# Nanobody substitutions against a bacterial nuclear transport factor 2 family protein

A tryptophan on a strand near the target's C-terminus marked the binding site, its broad ring meeting two loops of the starting nanobody at once. The target was a bacterial protein of the nuclear transport factor 2 family. All structures and binding changes described here were computed by a model, and none was measured.

Target sequence: MTEQDVQDWLDAYGQAWVEGDADQAAALFSDIATYRETPFDDAMRGRGEIREYWQKNAADAQIDVEFSSQVWAVNDDTAIAGWQACFTRKASRTRVELDGTFKLVFSGGSGTLLCMRLEEWWHIRES

Starting nanobody: EVQLQASGGGLVQPGGSLRLSCAASGITLKRYYMSWYRQAPGKQREVVATIGGPMFIDYQDSVEGRFTISRDMAKNTVYLQMNSLKPEDTAVYFCNARPMADPDIEYWGQGTQVTVSS

Residues are numbered sequentially along each chain, without an antibody numbering scheme. The target's tryptophan, W122, lay against binder P54 in CDR2 and M100 in CDR3. Binder M55 reached toward the target's W17 and Y53, while CDR1 and part of the framework met the target's last strand. Each trial made one substitution in the template, meaning the best design up to that point.

## Trial 1: M100S

All told, the M100S variant was predicted to bind the target more weakly. In CDR3, methionine had rested on target W122, whereas the short, polar serine only grazed target T38, F40 and D41. Binder M73 also lost its packing against target R125. Removing a flexible, nonpolar partner from the tryptophan ring was the likely cost, and M100 was kept.

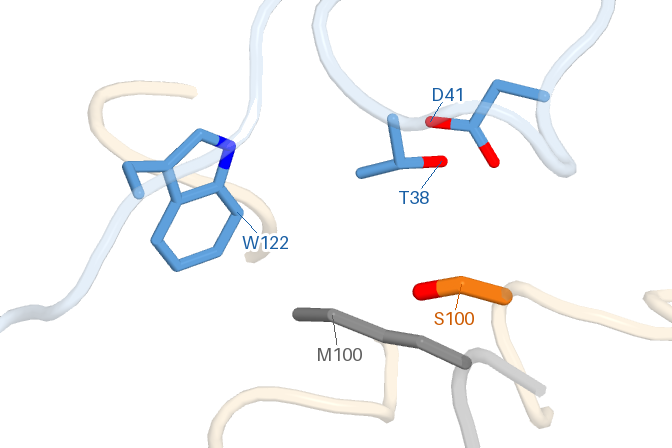
M100S, with the old side chain in gray, the new one in orange, and target T38, D41 and W122 in blue. In every panel, a dashed line is a polar contact in that particular model; the text goes by what most predictions agree on, which may be fewer bonds.

## Trial 2: F56I

The modelled complex with the F56I variant was far less tight than with the template. This CDR2 phenylalanine had only brushed target E37, Y53 and N57, yet with isoleucine the nanobody could not be placed reliably. Such light contacts did not explain the loss. The ring may instead have supported the shape of its own loop.

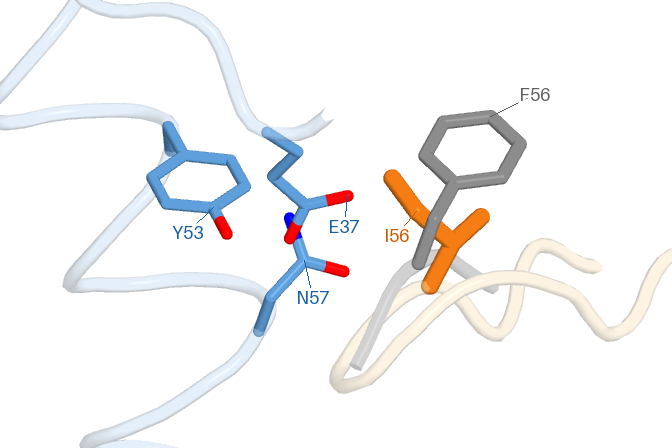
F56I beside target E37, Y53 and N57.

## Trial 3: R31L

Introducing R31L raised predicted binding. The CDR1 arginine had made only glancing contact with target H123, and leucine had no lasting target contact at all. The visible gain was next door, where binder K30 formed a hydrogen bond to target H123. Removing one of two adjacent positive charges may have let the loop settle, or better suited this acidic target. R31L was carried into the template.

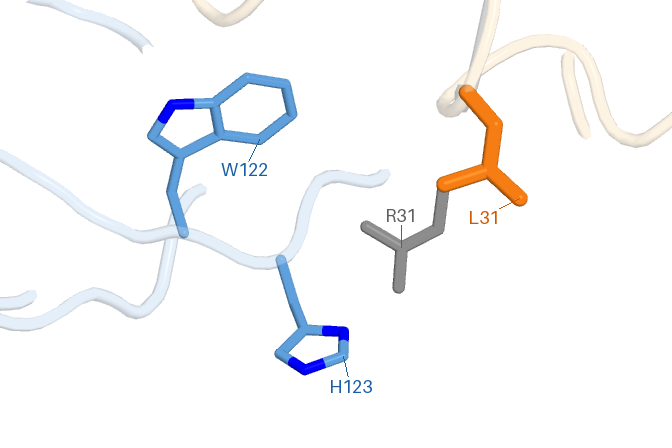
R31L near target W122 and H123.

## Trial 4: Y33R

Overall, the Y33R variant bound more weakly in the model. The CDR1 tyrosine had both hydrogen-bonded to target D41 and packed against it, and arginine replaced these contacts with a salt bridge. A charge pair must repay the cost of shedding water and fixing a flexible side chain, so the rigid ring was plausibly the better partner for this loop aspartate.

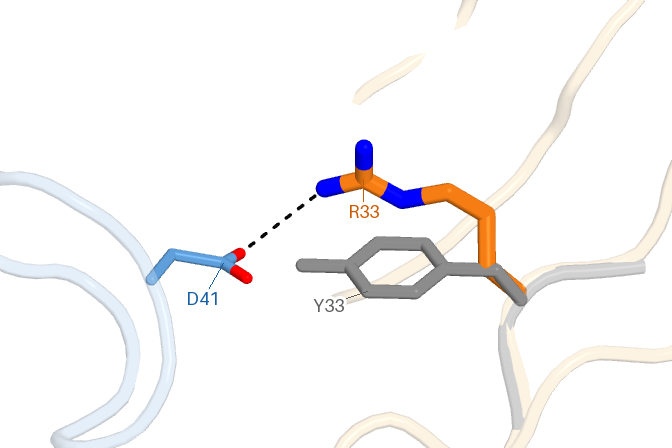
Y33R and target D41.

## Trial 5: I51G

The I51G complex was computed to be much weaker than the template's. Isoleucine, at the start of CDR2, had been only marginally in contact with target R89 and E126, but the glycine variant had no dependable binding arrangement. Glycine removes the side chain and frees the backbone, which may have undermined the base of the loop.

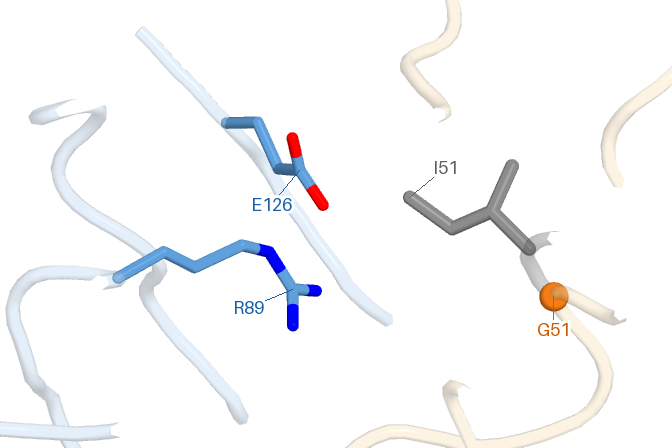
I51G with target R89 and E126.

## Trial 6: G53A

Introducing G53A lowered predicted binding. The CDR2 glycine had skimmed target W122 and I124, and alanine did the same while just reaching target E37. These similar contacts offered no clear cause. Glycine permits backbone angles that other residues resist, and the turn before binder P54 may have relied on that freedom.

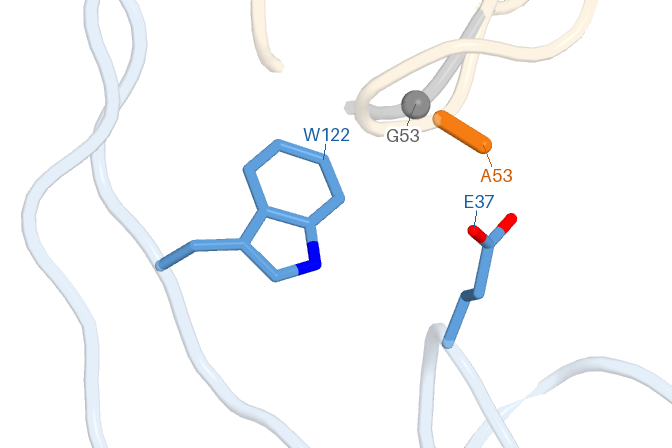
G53A next to target E37 and W122.

## Trial 7: F56L

On balance, the F56L variant was expected to bind more weakly. Faint contacts with target Y53 and N57 gave way to a backbone hydrogen bond to Y53, while neighbouring binder M55 gained packing on target W17 and lost it on N57. The penalty was milder than for isoleucine, perhaps because leucine, like phenylalanine, branches farther from the backbone. The template retained F56.

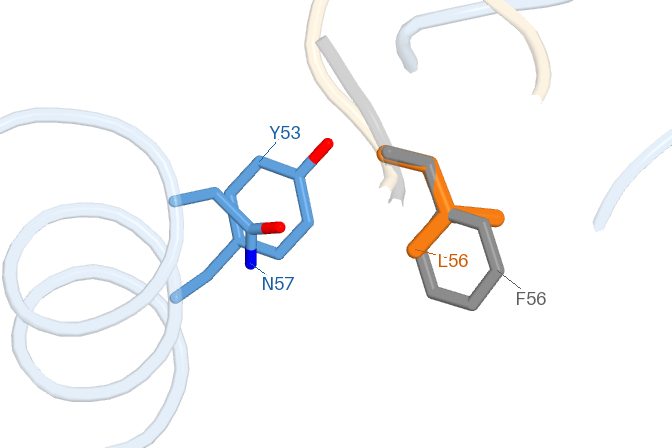
F56L alongside target Y53 and N57.

## Trial 8: P54D

The predicted complex with P54D held far less tightly than the template's. Proline had nestled against target E37, L98 and W122, and no convincing placement emerged with aspartate. The substitution probably did two kinds of harm, relaxing the CDR2 turn and bringing a negative charge to a partly nonpolar pocket that already contained target E37 and E120.

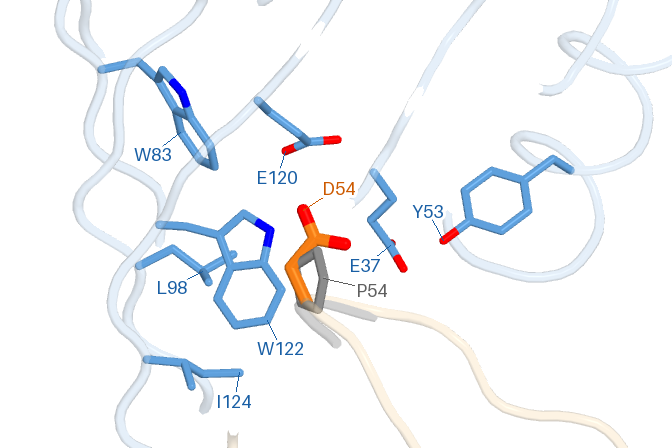
P54D among target residues including E37, L98, E120 and W122.

## Trial 9: F56V

Introducing F56V sharply lowered computed binding. Phenylalanine had lain at the fringe of target Y53 and N57, and the valine variant gave no trustworthy structure for comparison. Valine and isoleucine both branch at the first side-chain carbon, so their shared result suggested that this shape was a poor replacement for the ring.

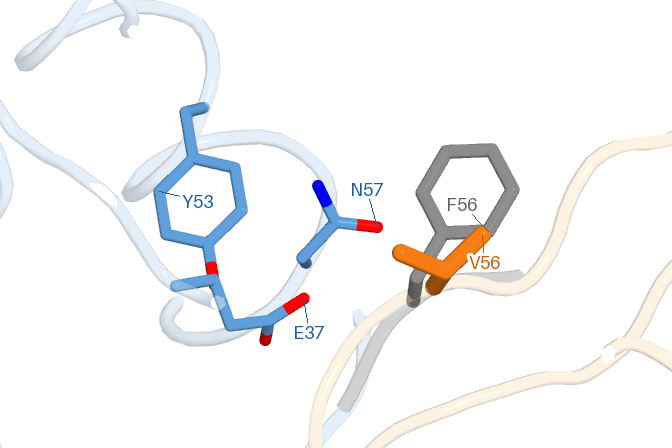
F56V near target E37, Y53 and N57.

## Trial 10: F56N

All told, the F56N variant was predicted to bind far more weakly. Again, replacing a residue in only slight contact with target Y53 and N57 left the nanobody's position uncertain. Asparagine branches where leucine does but is polar, so branching alone could not account for the series. Nonpolar bulk appeared to matter too.

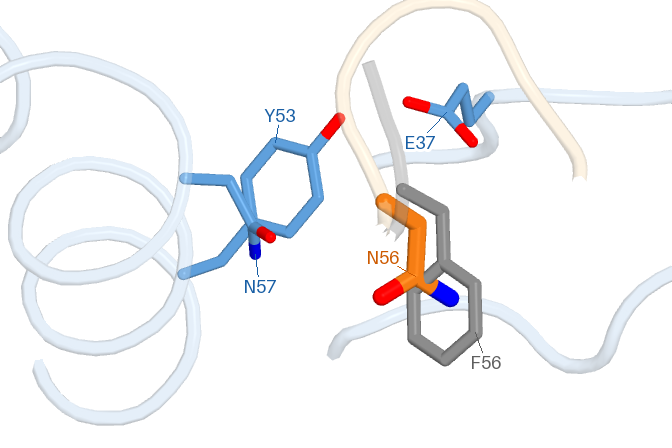
F56N with target E37, Y53 and N57.

## Trial 11: K30R

The modelled K30R complex was about as tight as the template's. Arginine preserved the CDR1 lysine's packing against target I124 but lacked its hydrogen bond to target H123. Both residues carry a positive charge on a long stem, and their similar showing suggested that the hydrogen bond was not decisive by itself. The substitution was not carried forward.

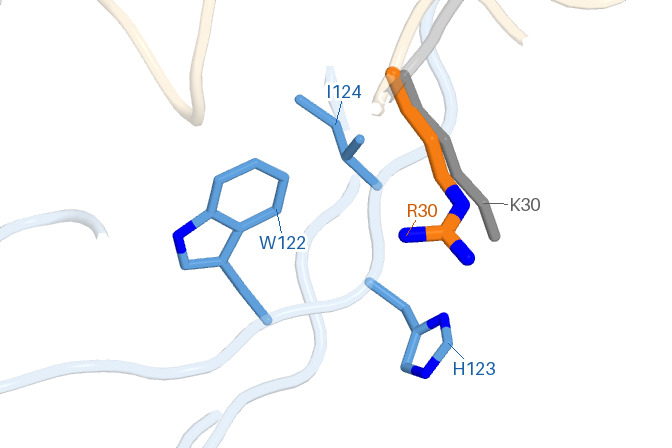
K30R beside target W122, H123 and I124.

## Trial 12: P54F

Introducing P54F greatly reduced predicted binding. Phenylalanine kept proline's contacts with target E37, L98 and W122, extended to W17, W83, F87 and E120, and made a backbone hydrogen bond to target R89. Meanwhile, binder M55 lost its own backbone bond to that arginine. The large ring may have shifted the loop and screened acidic groups from water without offering them a polar partner.

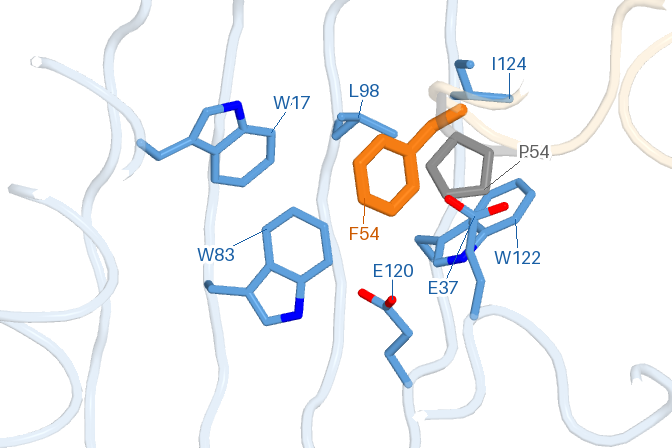
P54F among target residues including W17, E37, W83, E120 and W122.

## Trial 13: I51V

Overall, the I51V variant bound much more weakly in the model. Valine, only one carbon smaller, still grazed target R89 but no longer reached target E126. Binder R71 in the framework also lost its packing against that glutamate. The size of the effect suggested that isoleucine helped position its neighbours, despite doing little at the interface directly.

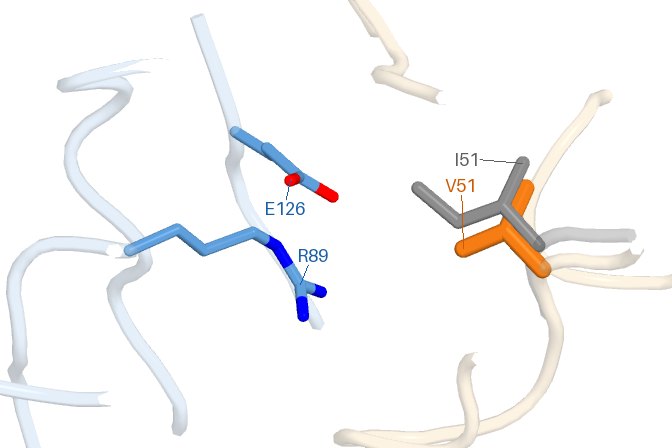
I51V near target R89 and E126.

## Trial 14: K30E

The K30E complex was predicted to be tighter than the template's. Like lysine, glutamate hydrogen-bonded to target H123 and lay against I124, but it also packed against the histidine. Elsewhere, binder M55 gained contact with target W17. Histidine can donate or accept a hydrogen bond, so it can partner either side chain. A closer fit to this strand may have explained the gain, though the effect of reversing the charge could not be separated from it. K30E joined R31L in the template.

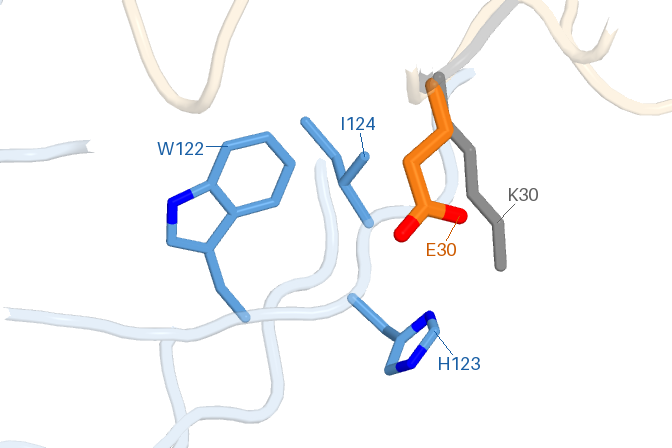
K30E alongside target W122, H123 and I124.

## Trial 15: A101L

Introducing A101L caused a large drop in computed binding. Both alanine and leucine at this CDR3 position rested against target F40, so the contacts left the result unexplained. One possibility was that a methyl group already filled the available space, and leucine could fit only by straining the loop.

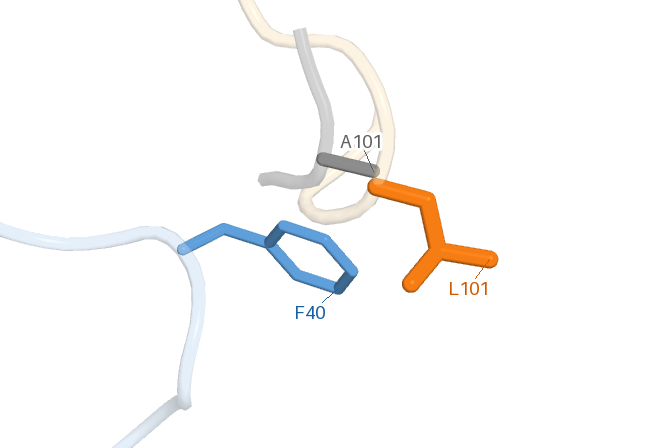
A101L and target F40.

## Trial 16: I51F

On balance, the I51F variant was expected to bind far more weakly. Phenylalanine, like isoleucine, scarcely met target R89 and E126, but the surrounding interface changed. Hydrogen bonds appeared between binder E30 and the target I124 backbone, binder Y33 and target T38, and the binder P54 backbone and target R89. Binder M55 lost its packing on target N57. Together with glycine and valine, this pointed to a space within the nanobody closely matched to isoleucine.

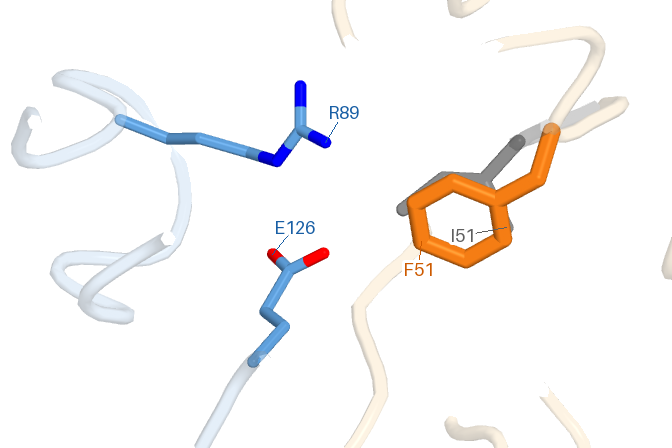
I51F beside target R89 and E126.

## Trial 17: P54R

The modelled P54R complex was less tight than the template's. Arginine retained proline's packing partners, added target W17 and E120, hydrogen-bonded to target Y13 and Y35, and formed salt bridges with target E37 and E120. Binder E30 gained a hydrogen bond to the target I124 backbone, while binder M55 came away from target W17. Matching the pocket's negative charge may have made arginine less damaging than aspartate or phenylalanine, but apparently did not make up for losing proline's compact, rigid ring.

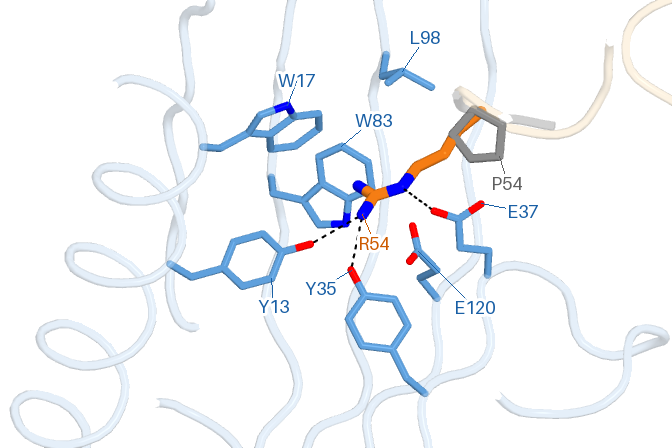
P54R among target residues including Y13, W17, Y35, E37 and E120.

## Trial 18: G53F

Introducing G53F lowered predicted binding. Where glycine had only skimmed target W122 and I124, phenylalanine pressed against E37, T38 and W122. Binder P54 traded packing on target E37 for I124 and gained a backbone hydrogen bond to target R89. Binder E30 and M55 lost their packing on target H123 and W17, respectively. The ring seemed to win contacts at its neighbours' expense and, like alanine, may have restricted the turn. Glycine stayed.

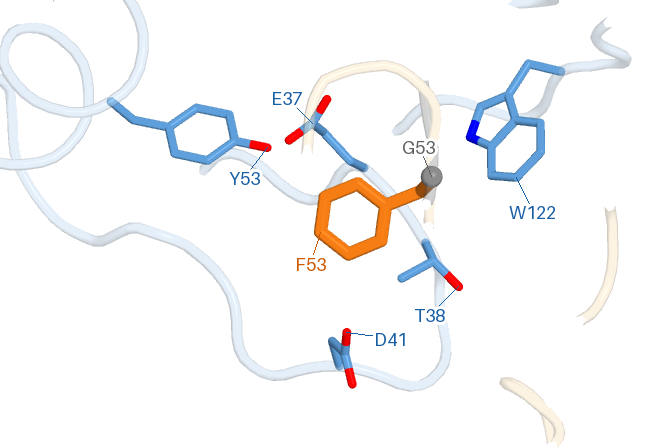
G53F with target E37, T38, D41, Y53 and W122.

## The design with K30E and R31L

The best design was the template from trial 14, carrying K30E and R31L. It was predicted to bind far more strongly than the starting nanobody, although confidence in its modelled interface was only moderate.

Final sequence: EVQLQASGGGLVQPGGSLRLSCAASGITLELYYMSWYRQAPGKQREVVATIGGPMFIDYQDSVEGRFTISRDMAKNTVYLQMNSLKPEDTAVYFCNARPMADPDIEYWGQGTQVTVSS

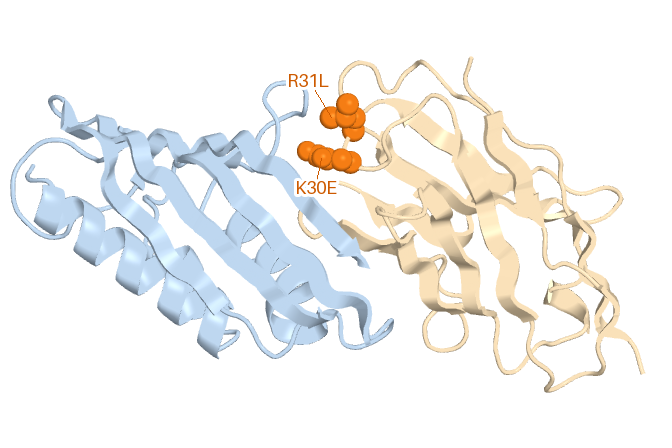
The whole final complex, with the target in pale blue, the binder in pale orange, and the K30E and R31L side chains as orange spheres.

## What this target wanted from a binder

The predictions favored an interface centred on CDR2, with a compact proline at binder position 54 against target E37, L98 and W122. Beside it, binder M55 lay against target W17, Y53, N57 and A58. The loop also did best with isoleucine at 51, glycine at 53 and phenylalanine at 56, probably for structural support, since all three made little target contact.

In CDR1, the predictions favored glutamate at 30 against target H123 and I124, leucine over arginine at 31, and tyrosine at 33 for target D41. In CDR3, they favored a long nonpolar methionine at 100 on target W122 and a small alanine at 101 against target F40.

Binder I57 met target N57 and R89, and binder D58 and R71 formed salt bridges with target K56 and E126, respectively. Framework T68 lay on target A91 and S92, while binder D72 and M73 followed the target's last strand. Like M55, these residues were never substituted, so their preferences remained untested.

The predictions argued against resizing binder I51, adding a side chain at 53, putting an acidic or bulky residue at 54, trading F56 for a smaller residue, or enlarging A101. Extra contacts were a poor guide, as several variants gained packing, hydrogen bonds or salt bridges and were still predicted to bind more weakly.